User: A lone phenylalanine sits among the acidic side chains of this site, on a 4Fe-4S ferredoxin-type domain-containing protein from Marinilabiliales. What makes a nanobody suit such a surface?

The target sequence is: MKKQKELKLNPFQLNVLLNEEEKQDFQFLLENGVYCNNCKAVCPKGVVDYTASLDDLNDIRIEGHCAACGHKVVRIMELGEDRSFFEKVMEFRQSIQN

The starting nanobody is: QVQLQESGGGLVQPGGSLRLSCAASGLIVSRFDFGWFRQAPGKEREFVAMIRRADGSTDYADSVKGRFTISRDNGKNTVYLQMDSLKPEDTAVYYCAAGLKKYIREVSESSFISWGQGTQVTVSS

Backbone model:
Amino acid sequence: MKKQKELKLNPFQLNVLLNEEEKQDFQFLLENGVYCNNCKAVCPKGVVDYTASLDDLNDIRIEGHCAACGHKVVRIMELGEDRSFFEKVMEFRQSIQN
Amino acid sequence: QVQLQESGGGLVQPGGSLRLSCAASGLIVSRFDFGWFRQAPGKEREFVAMIRRADGSTDYADSVKGRFTISRDNGKNTVYLQMDSLKPEDTAVYYCAAGLKKYIREVSESSFISWGQGTQVTVSS
């Protein structure tokens, strides 16, 4: 498997890359699916001030802060092996190359 | 507030059968991958079975293949594990777990975001 360059995504790029089901999954993850090592639990009040990026496997990496305690949290949304998402990401990566 | 509640565990003789249930609240089971894991005393928790949300396809650990069947009932918002031909080595606490990954690269605990409290299964003569 060839590794890809990591790319930060702005909110508009993220919105274009995710289909409606994936957007719902993304929102559900922010609210219920990100573990906080400080709270020793899934973030009790969800995640705030987050950013998203495509990692070297074309997964979405979410980095933000626990809304309850403020500590930095990270979660991977593993979409990179989904064929339709992969094709969309590769078109996106090509569109932004010189 | 996602909750998964396992039930149906108990004591059964070798060769017997049990059906475990995992009732879900706070999520719709058809939108999630579901798995069963088990942990015997003094051992690490291990994968047993999963059913994928996308196409309903299933995977099983080699040690249970052909004896256990995972299924779901979307109308009851419940996932099941039918366990037949039970052996003493199946004795463990069984956990239900839910995940959002469309494709799980390797089945592991980190692929799942919500877990039940577990139900005890004991296979003994």

Reply: That phenylalanine, the target's Phe28, lies in a helical stretch with Glu21, Glu22 and Asp25. The site also takes in Asp59 and Met77 on strands, and a loop running from Glu78 to Asp82. Numbering is sequential along each chain, with no antibody scheme. Every structure and effect here comes from a computed model of the complex, and none is measured. The starting nanobody, our current lead, has no reliably modelled position on the target.

User: What does Y103R do in the binder's CDR3?

Reply: It is predicted to leave binding about the same. Arginine adds positive charge, which might suit an acidic site, but the nanobody finds no definite placement with either side chain. The swap is not kept.

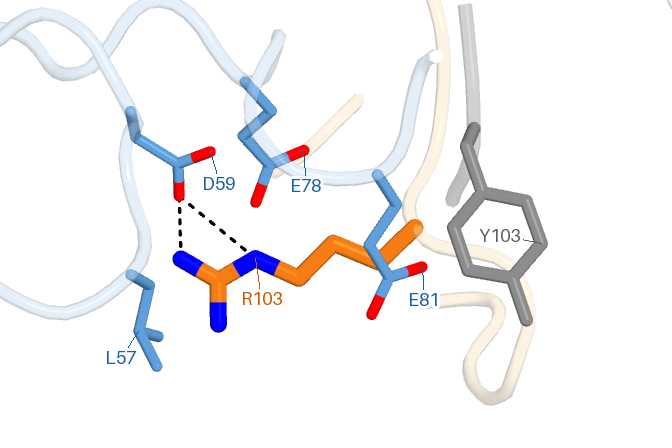
Y103R, with the old binder laid onto the new pose, showing the old side chain in gray, the new in orange, and target residues Leu57, Asp59, Glu78 and Glu81 in blue. Dashes in these pictures mark polar contacts in a single prediction; a bond that most other predictions lack is treated as absent in the text.

User: And R53G/K101R?

Reply: This mutant is predicted to diminish binding and is dropped. CDR2 loses a positive side chain, while CDR3 trades one base for another. Neither model is certain enough to show which swap matters.

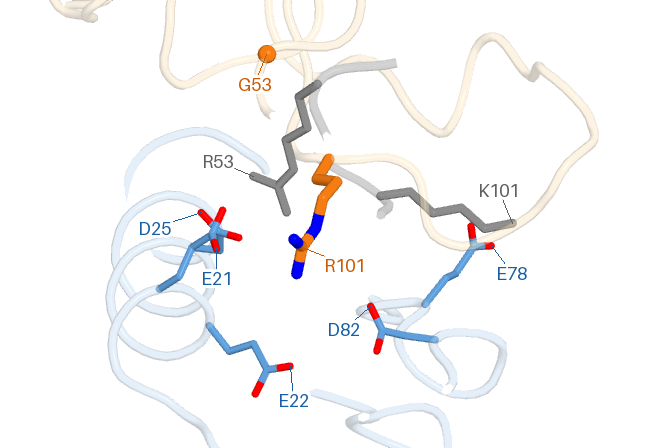
R53G/K101R with target residues Glu21, Glu22, Asp25, Glu78 and Asp82.

User: How about F32W/R53Y?

Reply: The pair is also predicted to diminish binding, so the start remains the current lead. It enlarges a CDR1 ring and replaces the binder's Arg53 with a neutral aromatic. Losing charge could hurt here, though no dependable contacts back that up.

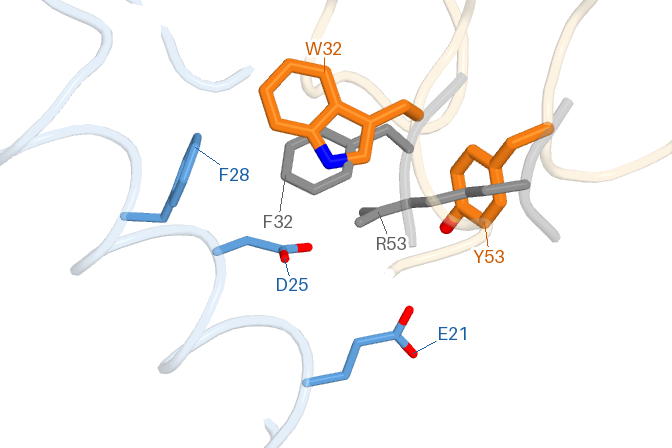
F32W/R53Y with target residues Glu21, Asp25 and Phe28.

User: What happens with R53K/S110N?

Reply: Predicted binding diminishes, and neither swap is kept. CDR2 retains its charge and CDR3 gains a slightly larger polar group, so net charge cannot be the whole story. The placement stays unresolved.

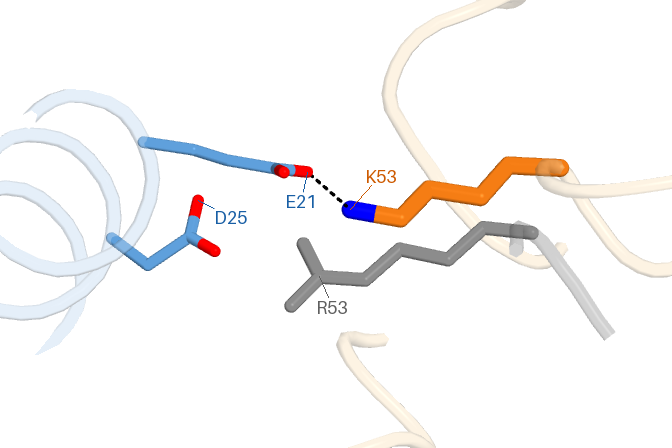
R53K with target residues Glu21 and Asp25.

User: What about G26F/I113V?

Reply: Binding is predicted to stay much as it is. A ring replaces glycine in CDR1 and a hydrophobic CDR3 side chain shortens, without giving the nanobody a clear place to sit. The current lead stands.

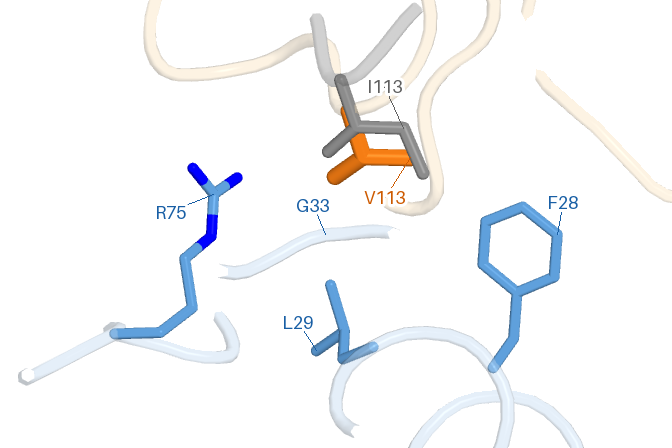
I113V with target residues Phe28, Leu29, Gly33 and Arg75.

User: How does R31Y/Y103K fare?

Reply: It is predicted to diminish binding and is set aside. In effect, a positive charge moves from CDR1 to CDR3 and a tyrosine moves the other way. The models are too uncertain to separate the two effects.

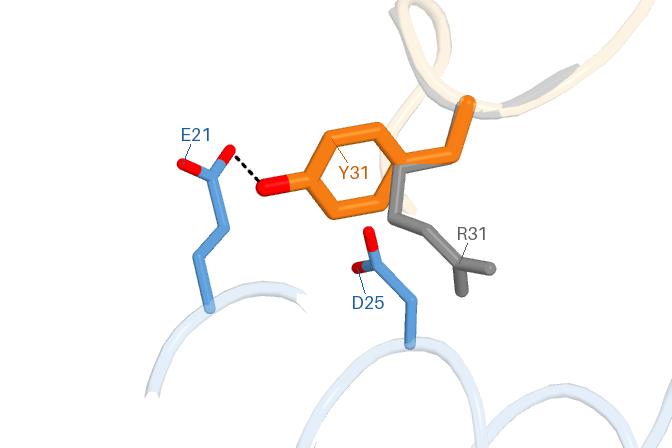
R31Y, with the old binder laid onto the new pose, beside target residues Glu21 and Asp25.

User: And L100K/K101N?

Reply: These neighboring CDR3 swaps are predicted to diminish binding, and both are discarded. The charge shifts along by one position and a hydrophobic side chain disappears. There are still no trustworthy contacts to explain the result.

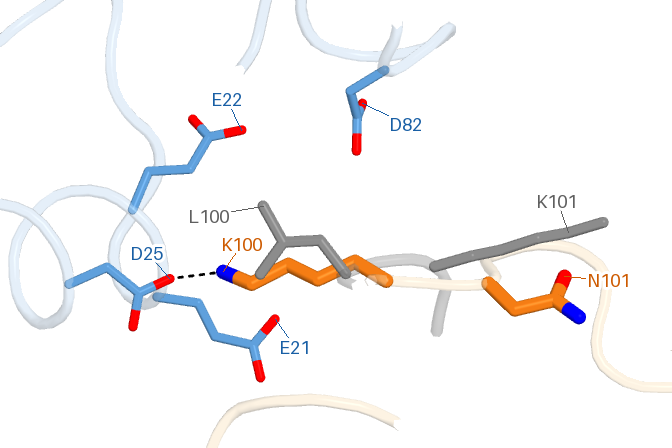
L100K/K101N, with the old binder laid onto the new pose, beside target residues Glu21, Glu22, Asp25 and Asp82.

User: What comes of G26S/R105L?

Reply: Diminished binding is the prediction, so the start still leads. Serine restricts the CDR1 backbone more than glycine does, and leucine removes a CDR3 charge. With the docking undefined, either could be responsible.

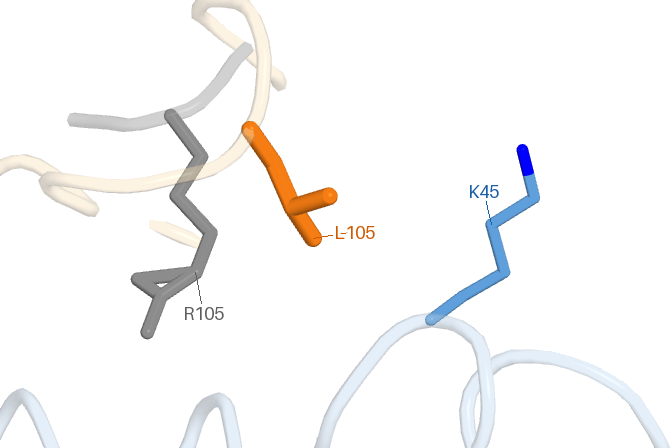
R105L, with the old binder laid onto the new pose, beside target residue Lys45.

User: What does Y103R/S111D do?

Reply: It is predicted to boost binding and becomes the current lead. The nanobody now has a defined position. Its Arg103 forms salt bridges with the target's Asp59, Glu78 and Glu81 and rests against both glutamates. Arginine's broad, charged tip is well suited to such a cluster of acids.

Yet Y103R alone makes no real difference, so S111D matters, at least alongside it. The contacts don't say why: the binder's Asp111 lies near the target's Glu78, where like charges should repel.

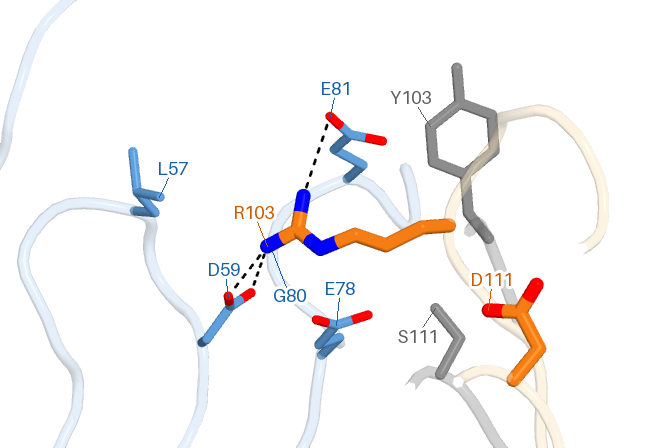
Y103R/S111D with target residues Leu57, Asp59, Glu78, Gly80 and Glu81.

User: What about L100Y on that background?

Reply: This swap is predicted to diminish binding sharply and is not kept. The binder's Leu100 nestles against the target's Asp25, Phe28 and Leu29, whereas with tyrosine the model can no longer place the nanobody reliably. The larger, stiffer ring may not fit this particular arrangement of the loops.

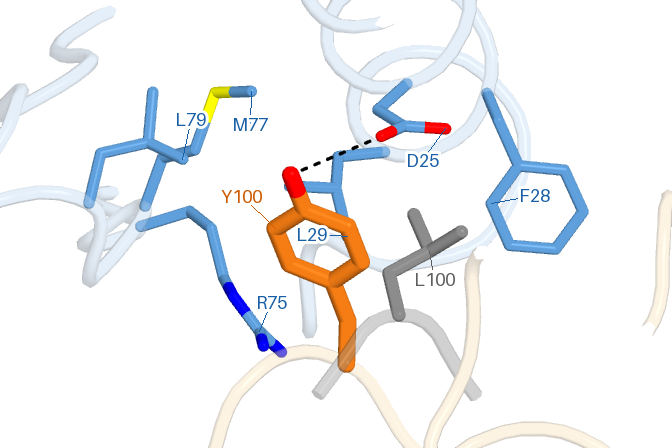
L100Y with target residues Asp25, Phe28, Leu29, Arg75, Met77 and Leu79.

User: And S114V?

Reply: Valine at this CDR3 position is predicted to boost binding, and the mutant takes over as the current lead. The binder's Ser114 only grazes the target's Phe28, while Val114 sits against the ring. Since this is the only swap, the likely explanation is that a branched, nonpolar side chain covers the aromatic surface better than a small hydroxyl.

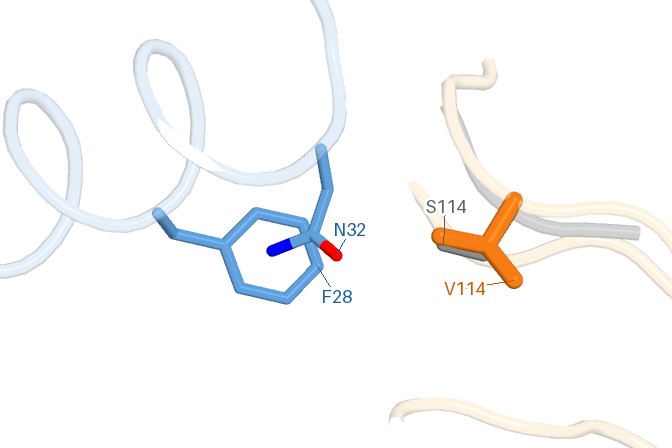
S114V with target residues Phe28 and Asn32.

User: How does L100Y/K101R do?

Reply: It is predicted to diminish binding greatly, leaving the current lead in place. Beforehand, the binder's Leu100 leans on the target's Asp25 and its Lys101 has no consistent partner. Afterwards, the docking becomes uncertain. This resembles L100Y alone, so tyrosine is the likelier cause, and arginine does not rescue it.

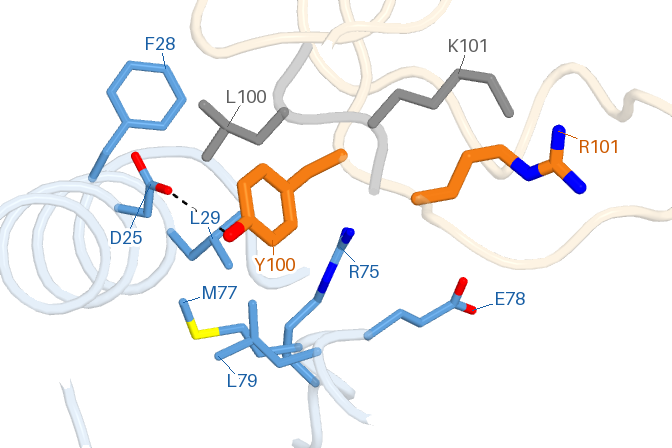
L100Y/K101R with target residues Asp25, Phe28, Leu29, Arg75, Met77, Glu78 and Leu79.

User: What about D33N/K101R?

Reply: Together they are predicted to boost binding, and both are carried forward. Where Lys101 had no regular contact, the binder's Arg101 lies along the target's Glu78 and forms salt bridges with Glu78 and Glu81. Position 33 in CDR1 makes no lasting contact either way, though removing its negative charge may help near an acidic surface. Neither swap is isolated, so they share the credit.

Other contacts rearrange too. The binder's Arg53 gains a salt bridge to the target's Glu21, and its Lys102 pairs with Glu22 and touches Asp82. Meanwhile, its Arg103 lets go of Asp59 and Glu78.

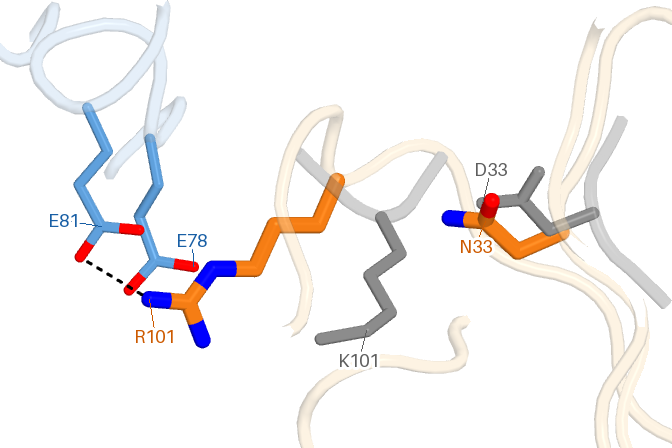
D33N/K101R with target residues Glu78 and Glu81.

User: What does R53K do by itself?

Reply: It is predicted to diminish binding, so arginine stays. The binder's Arg53 bridges to both Glu21 and Asp25 on the target's helix, but Lys53 keeps only Asp25. The charge is the same, which suggests that arginine's longer reach and wider tip are what count.

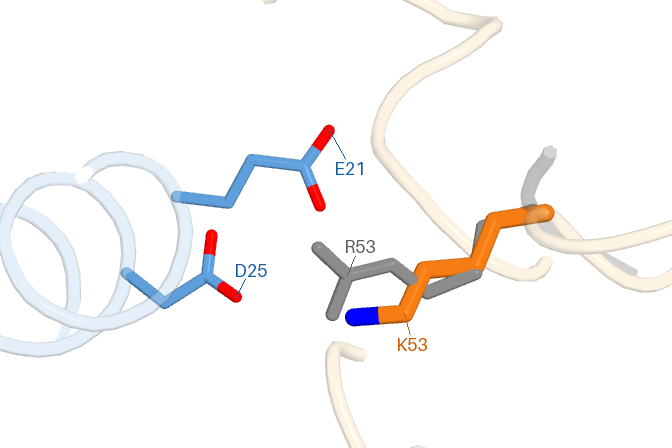
R53K with target residues Glu21 and Asp25.

User: And G26I/R101T?

Reply: Binding is predicted to diminish, and the current lead is unchanged. The binder's Thr101 only brushes the target's Glu78, giving up arginine's salt bridges to Glu78 and Glu81. Its Ile26 loses the faint touch that glycine had on Phe28. The target's Asn32 picks up a backbone hydrogen bond from the binder's Val2 and contact with its Ile113, evidently too little to compensate. The lost salt bridges are the plausible cause, though the swaps are not separated.

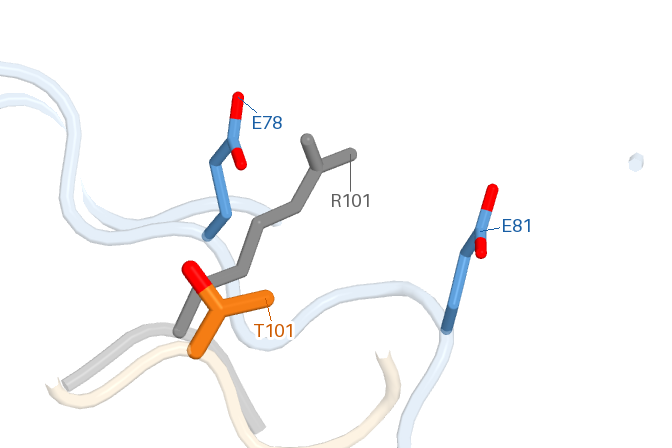
R101T with target residues Glu78 and Glu81.

User: What happens with F34M/L100Y?

Reply: This mutant is predicted to boost binding and is the new current lead. The nanobody shifts on the target. Its Leu100 lay against Asp25 and Phe28, whereas Tyr100 hydrogen-bonds to Asp25 and fits against Asp25, Leu29, Met77 and Leu79. Tyrosine can serve both parts of that patch, with a ring for the nonpolar residues and a hydroxyl for the acid.

In the shift, the binder's Arg53 leaves Glu21 and Asp25 for the target's Asp82 and the backbone of Glu78. Its Arg31 trades a hydrogen bond to Gln24 for contact with Glu21.

Position 34 in CDR1 has no steady hold on the target as either residue. A flexible methionine may let the loops accommodate the tyrosine that fared so poorly before. However, this background also carries D33N and K101R together, so F34M cannot be singled out.

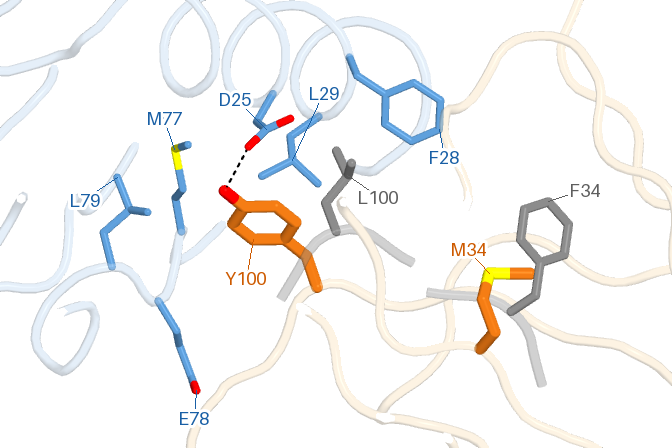
F34M/L100Y with target residues Asp25, Phe28, Leu29, Met77, Glu78 and Leu79.

User: How about R103K/I113A?

Reply: A steep drop in binding is predicted, and the mutant is rejected. In the current lead, the binder's Arg103 forms salt bridges with the target's Asp59, Glu78 and Glu81, hydrogen-bonds to the backbone of Leu57, and uses its own backbone to bond with Glu78. Its Ile113 only skims Phe28, Leu29, Asn32, Gly33 and Arg75. With both swaps, the model loses any definite placement. Lysine probably cannot sustain arginine's network, although trimming the isoleucine may contribute.

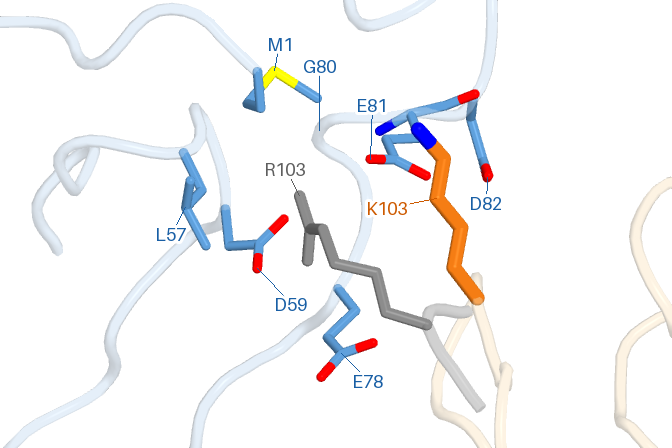
R103K, with the mutant laid onto the earlier design's pose, beside target residues Met1, Leu57, Asp59, Glu78, Gly80, Glu81 and Asp82.

User: Which design comes out best overall?

Reply: The one carrying D33N/F34M/L100Y/K101R/Y103R/S111D/S114V. It is predicted to bind far better than the start, with a confidently modelled interface.

Its sequence is: QVQLQESGGGLVQPGGSLRLSCAASGLIVSRFNMGWFRQAPGKEREFVAMIRRADGSTDYADSVKGRFTISRDNGKNTVYLQMDSLKPEDTAVYYCAAGYRKRIREVSESDFIVWGQGTQVTVSS

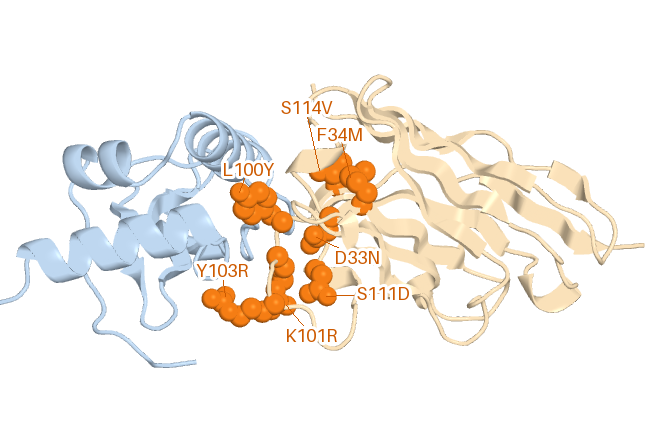
The whole final complex, with the target in pale blue, the binder in pale orange, and side chains that differ from the start as orange spheres.

User: So what does this target want from a binder?

Reply: The predictions favor a positively charged CDR3 laid against the target's acidic loop. The binder's Arg103 engages Asp59, Glu78 and Glu81, its Arg101 pairs with Glu78, and its Lys102 pairs with Asp82. Outside CDR3, its Arg53 also reaches Asp82 and its Arg31 pairs with Asp25.

They also favor nonpolar cover for the target's Phe28, supplied in the end by the binder's Val2, Leu27 and Phe32. Valine at binder position 114 helps when introduced, though it is not among the final contacts. Tyrosine at 100 suits the patch formed by the target's Asp25, Leu29, Met77 and Leu79, but is favored only in the design that also has Asn33, Met34 and Arg101.

The predictions argue against treating lysine as equivalent to arginine, clearly at binder position 53 and probably at 103. They also discourage removing the charge at 101, or adding bulk at 100 without regard to the surrounding residues.